The target is the bacterial ribonuclease VapC.

Target sequence: MTVVVDASVLAAAVADLGTDGAWSEAAIAEATREGRALAGPQIALAEASNVLRRLELAERLETSEVNLARRDLLTLDIEPFPFEPLADRVWELRHNLSIYDGWYVALAEALSCPLLTLDRRLARAPGPACRIITPPGPETSAPSRVHSEVPHDANS

Starting minibinder sequence: SREGTKAEVEEAEELALEYIKPHRENLKKAEERIKAGGATEEEERDIKGLKEFLDDFEKKLKNHELSFSEILMHQVLAAMMLIKIEGQAKKK

All structures and outcomes described here come from computational prediction, not from laboratory measurement.

## Arg2Lys

The binder edit Arg2Lys is predicted to be harmless but brings no gain, so the starting design remains the reference. Arg2, in the binder's N-terminal loop, forms a salt bridge with target Asp77. Lysine gives this up, while its backbone hydrogen bonds to target Glu79, and binder Tyr19 loses contact with target Ser112. The new bond may offset these losses.

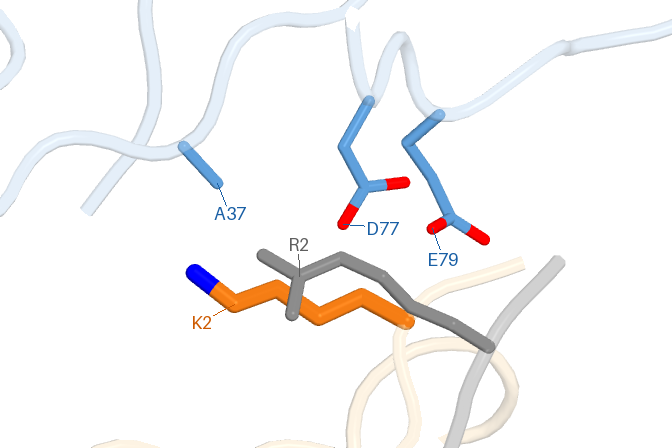
Arg2Lys with target Ala37, Asp77 and Glu79, showing the old side chain in gray, the new one in orange and target residues in blue. Only one of the repeated predictions is pictured each time, with dashes for its possible hydrogen bonds; a bond that most other predictions lack is treated as absent in the text.

## Ile83Phe

Ile83Phe, in helix 3 of the binder, is predicted to stabilize the complex, and this variant becomes the reference. Isoleucine makes no lasting contact with the target, whereas phenylalanine lies against target Asp88, Arg89 and Glu92. Charged side chains also have nonpolar carbon segments, and the longer reach of the ring probably lets it cover them.

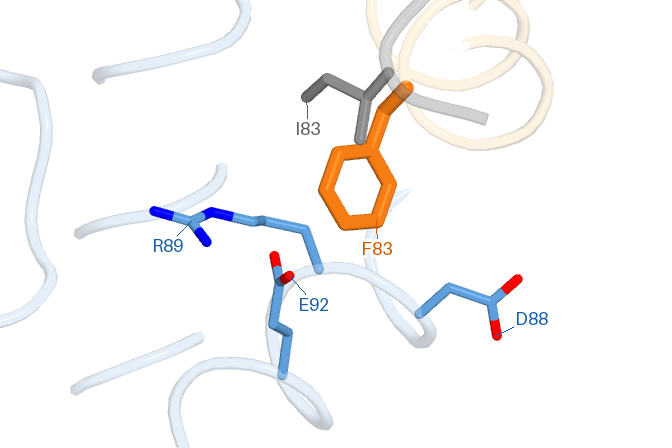
Ile83Phe beside target Asp88, Arg89 and Glu92.

## Tyr19Leu and Phe83Tyr

The calculation favors Tyr19Leu and Phe83Tyr together, and both are carried forward. In binder helix 1, Leu19 still touches target Ser112 but cannot make the tyrosine's hydrogen bond to the backbone of target Ala110. Binder Tyr83 stays against target Asp88 and Arg89 while losing Glu92. These contacts do not explain the gain, and neither edit can be credited alone.

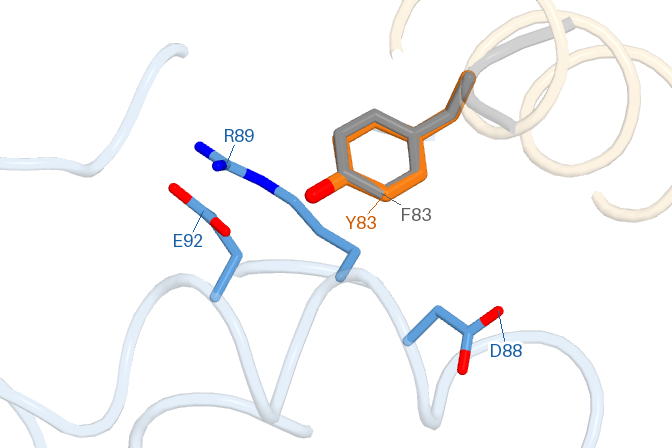
Phe83Tyr with target Asp88, Arg89 and Glu92.

## Gly4Tyr

The predicted effect of Gly4Tyr is positive, and the edit joins the reference. Glycine, in the binder's N-terminal loop, has no side chain and no persistent target contact. Tyrosine rests against target Ala37 and Glu79 and hydrogen bonds to the latter. This combination of packing and polar bonding plausibly anchors the loop to the target's strands.

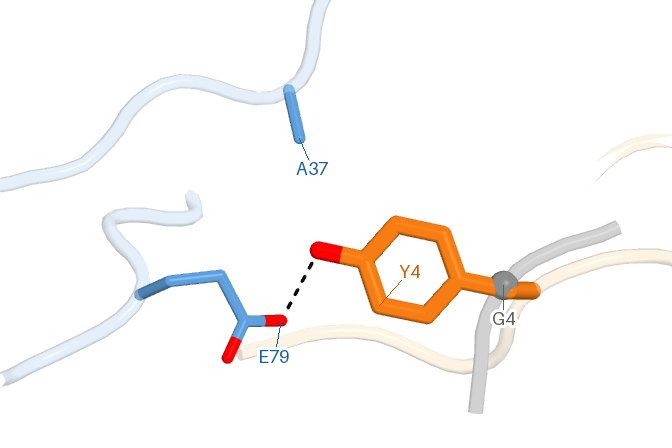
Gly4Tyr next to target Ala37 and Glu79.

## Leu77Tyr

Leu77Tyr is neutral in the calculation and is not kept. Leucine and tyrosine both meet target Pro85 from this position in binder helix 3. The larger ring finds no further partner, which suggests that leucine already covers the useful surface.

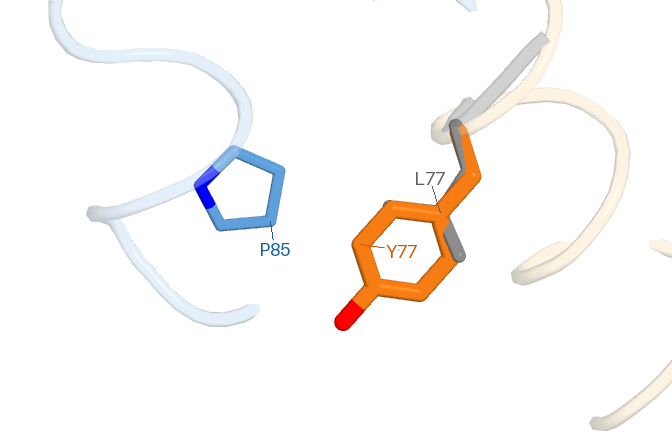
Leu77Tyr beside target Pro85.

## Leu15Phe

In binder helix 1, Leu15Phe is predicted to be harmless, with no benefit, and the reference stands. Either side chain lies against target Met1. In this setting, the flexible methionine seems to accept an aliphatic or an aromatic neighbor equally well.

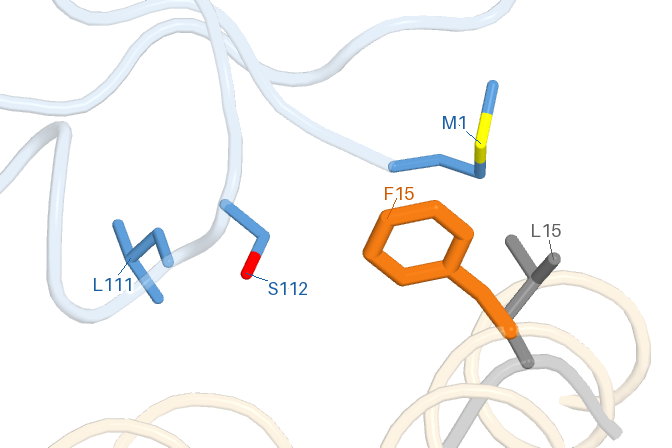
Leu15Phe with target Met1, Leu111 and Ser112.

## Tyr4Arg

Tyr4Arg has no appreciable predicted effect, so tyrosine stays. Arginine trades the ring's contacts with target Ala37 and Glu79 for salt bridges to target Asp77 and Glu79. Elsewhere, binder Ser1 gains a hydrogen bond to target Glu79, binder Phe68 touches that same residue, and the backbone of binder Arg2 bonds to target Asp77. Charge pairing appears to be a comparable way of engaging this acidic patch.

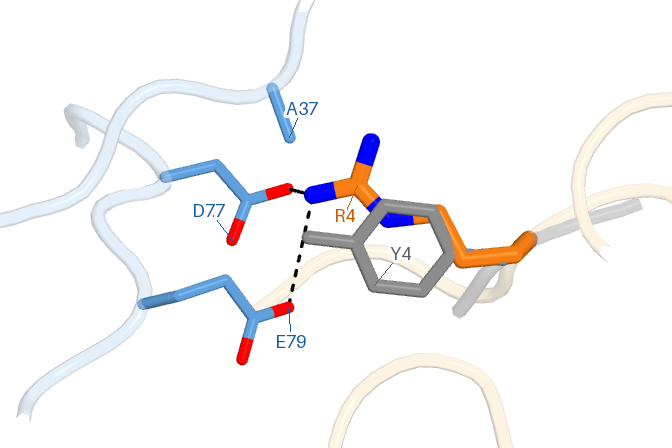
Tyr4Arg near target Ala37, Asp77 and Glu79.

## Met80Phe

Met80Phe is predicted to destabilize the complex strongly and is rejected. Met80, in binder helix 3, sits against target Leu86 and Ala110. Phenylalanine contacts target Pro85 instead, and binder Val76 separates from target Leu86. The rigid ring probably cannot fit where methionine bends into place, and so disturbs the neighboring turn of the helix.

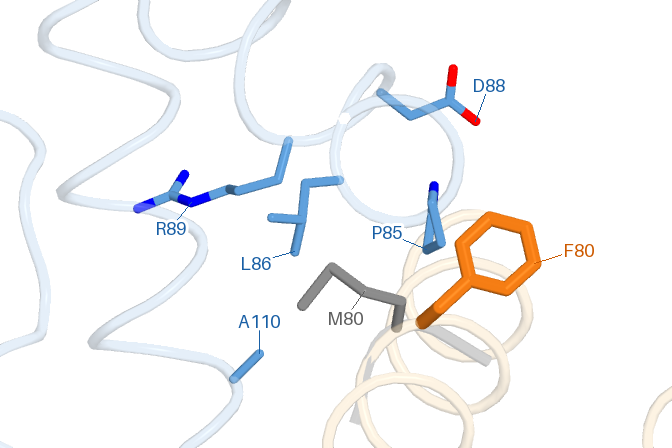
Met80Phe among target Pro85, Leu86, Asp88, Arg89 and Ala110.

## Met80Gly

At the same position, Met80Gly is predicted to be helpful and enters the reference. Glycine gives up the contacts with target Leu86 and Ala110 and only grazes Pro85. Binder Leu72 also loses target Glu79, and binder Val76 loses target Ala110, while binder Ser1 gains a hydrogen bond to target Glu79.

With so much packing lost, the contacts offer little explanation. Read alongside the phenylalanine variant, the result suggests that space here is tight and that the helix settles more comfortably without a side chain.

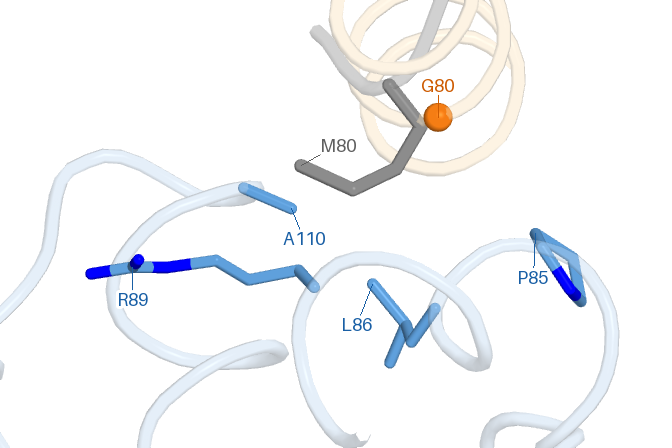
Met80Gly with target Pro85, Leu86, Arg89 and Ala110.

## Ser1Gly

The calculation is indifferent to Ser1Gly, which is not retained. The binder's first residue loses its hydrogen bond to target Glu79 and merely brushes target Asp77, Ile78 and Glu79. Binder Leu72 also loses contact with target Thr2. A hydrogen bond at a chain end may be worth little, since termini tend to be mobile and water competes for their polar groups.

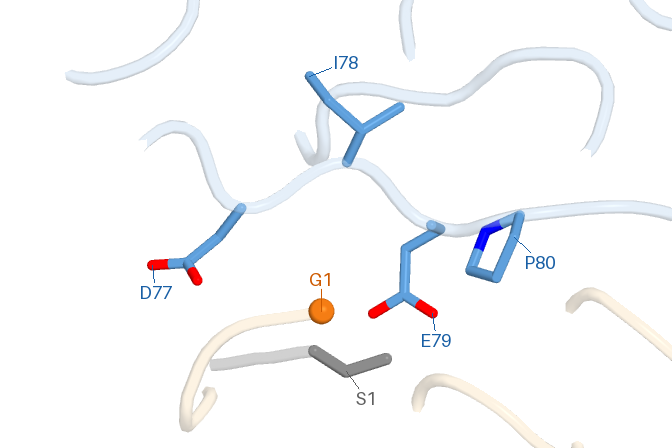
Ser1Gly alongside target Asp77, Ile78, Glu79 and Pro80.

## Met73Phe

Met73Phe is disfavored by the calculation, and methionine is kept. From binder helix 3, both residues contact target Phe81 and Pro82, so a change of partners does not account for the loss. One possibility is that a flexible chain follows the shape of these rings better than a flat phenyl group does.

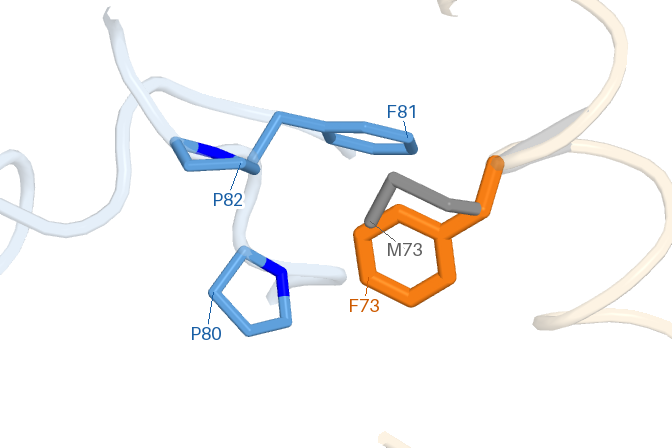
Met73Phe with target Pro80, Phe81 and Pro82.

## Glu11Asp

Glu11Asp is predicted to be neither helpful nor harmful, leaving the reference unchanged. Glu11, in binder helix 1, touches target Met1 in this reference. Aspartate has the same charge but is one carbon shorter and makes no regular target contact, which implies that the glutamate's contact contributes little.

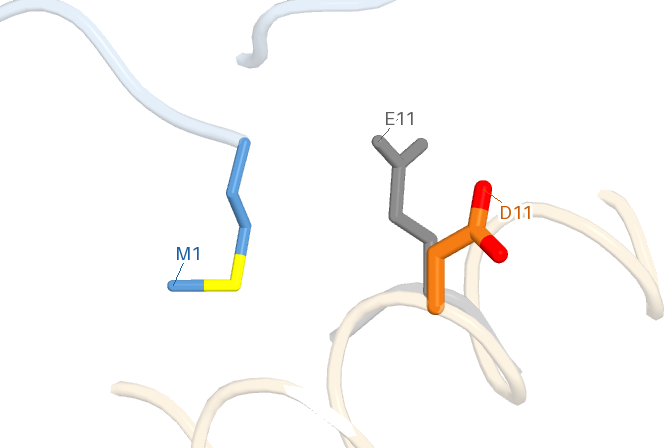
Glu11Asp near target Met1.

## Leu15Phe and Gln75Met

Together, Leu15Phe and Gln75Met are predicted to stabilize the complex, and both pass into the reference. Binder Leu15 by now only skims target Met1, whereas Phe15 lies against target Met1 and Ser112. In binder helix 3, Gln75 scarcely reaches target Ala110 and Leu111, while Met75 packs against target Met1 and Leu111. Binder Leu72 regains target Glu79, and binder Leu19 loses its packing with target Ser112.

A fuller hydrophobic cluster around target Met1 is a likely reason for the gain. Leu15Phe alone is neutral in an earlier reference, which hints at a role for Met75 or for the pairing, but no variant separates these possibilities.

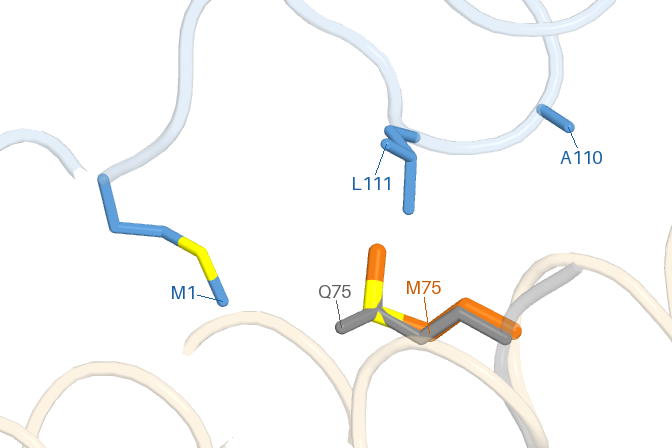
Gln75Met with target Met1, Ala110 and Leu111.

## Glu11Asp with Phe15 and Met75 in place

Applied to the updated reference, Glu11Asp again has a neutral predicted effect and is left out. This time neither side chain holds a contact with the target. The hydrogen bond from binder Ser1 to target Glu79 disappears, a further sign that it is dispensable.

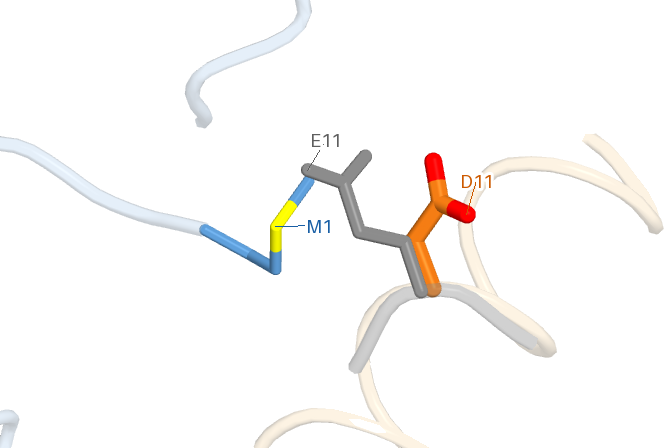
Glu11Asp shown with target Met1.

## Met75Val and Val76Tyr

The predicted effect of combining Met75Val and Val76Tyr in binder helix 3 is negative, and neither is adopted. Val75 keeps target Leu111 but no longer reaches target Met1. Binder Val76 contacts target Phe81, Leu86 and Leu111; tyrosine loses Leu111, adds target Pro82, Pro85, Leu107 and Ala110, and hydrogen bonds to the Pro82 backbone. Binder Tyr83 gains a hydrogen bond to target Glu92, but binder Leu72 parts from target Leu111.

A wider set of contacts thus need not mean a better predicted fit. The tyrosine may displace the helix, or the shorter residue at position 75 may weaken the cluster around target Met1, and this variant cannot distinguish the two.

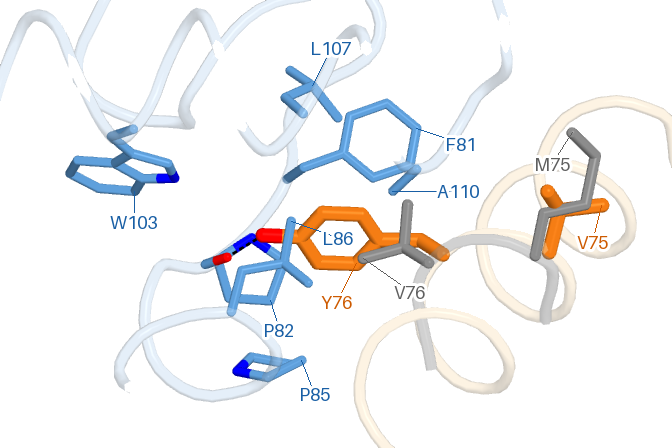
Val76Tyr and Met75Val with target Phe81, Pro82, Pro85, Leu86, Trp103, Leu107 and Ala110.

## Val76Ala

Val76Ala is predicted to be harmful, so valine remains. Alanine retains target Phe81 but falls short of target Leu86 and Leu111, and binder Leu72 again loses target Leu111. The branched valine apparently fills a hydrophobic hollow that a methyl group leaves partly empty.

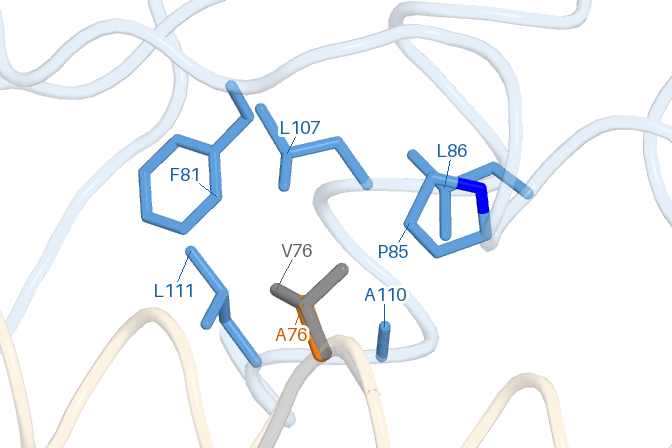
Val76Ala among target Phe81, Pro85, Leu86, Leu107, Ala110 and Leu111.

## Tyr4Leu

The calculation disfavors Tyr4Leu, and the edit is dropped. Leucine keeps neither the packing against target Ala37 and Glu79 nor the hydrogen bond to Glu79. Binder Arg2 loses its packing with target Asp77, and binder Ala12 and Leu72 lose target Met1, although binder Ser1 gains a backbone hydrogen bond to target Asp77. Since arginine can stand in for tyrosine and leucine cannot, this position seems to need a long side chain that donates hydrogen bonds.

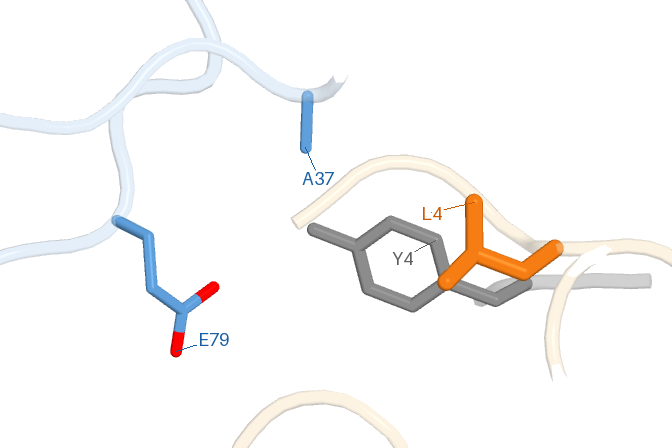
Tyr4Leu beside target Ala37 and Glu79.

## Leu19Arg

Leu19Arg is predicted to be harmless, but it offers no advantage and is not carried forward. Leu19, in binder helix 1, makes only glancing contact with target Ala110 and Ser112, while arginine hydrogen bonds to Ser112. That bond may do no more than repay the cost of ordering a long, well-hydrated side chain.

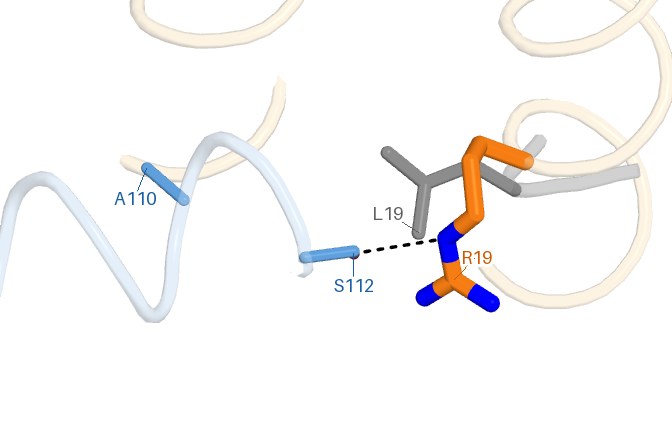
Leu19Arg with target Ala110 and Ser112.

## The resulting design and the preferences of VapC

The best design of the series is the reference established by Leu15Phe and Gln75Met: SREYTKAEVEEAEEFALELIKPHRENLKKAEERIKAGGATEEEERDIKGLKEFLDDFEKKLKNHELSFSEILMHMVLAAGMLYKIEGQAKKK

It differs from the start by Gly4Tyr, Leu15Phe, Tyr19Leu, Gln75Met, Met80Gly and Ile83Tyr. The calculation strongly favors it over the starting design and models its interface with confidence.

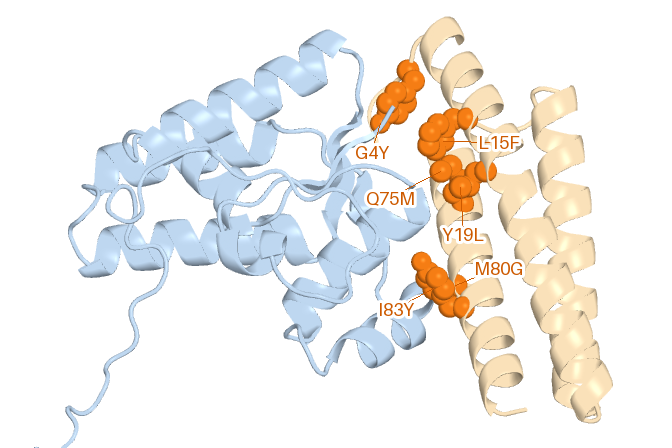
The final complex, with the target in pale blue, the binder in pale orange and the side chains that differ from the start as orange spheres.

The predictions favor a binder whose helix 3 carries a closely fitted, mostly hydrophobic interface. Binder Leu72, Met73, Val76 and Leu77 cover the surface formed by target Phe81, Pro82, Pro85, Leu86 and Leu111, while binder Ala12, Phe15, Phe68, Leu72 and Met75 gather around target Met1. Valine is the preferred residue of those tried at binder position 76, methionine at 73 and glycine at 80, and Phe15 and Met75 are favored as a pair.

At the edges, the predictions favor an aromatic ring at binder position 83, against target Arg89, and a long hydrogen bond donor, tyrosine or arginine, at position 4, facing target Glu79. Binder positions 1, 2, 11, 19 and 77 tolerate the single edits tried without gaining from them. The calculation argues most strongly against phenylalanine at binder position 80, and also against phenylalanine at 73, alanine at 76, leucine at 4, and valine at 75 combined with tyrosine at 76.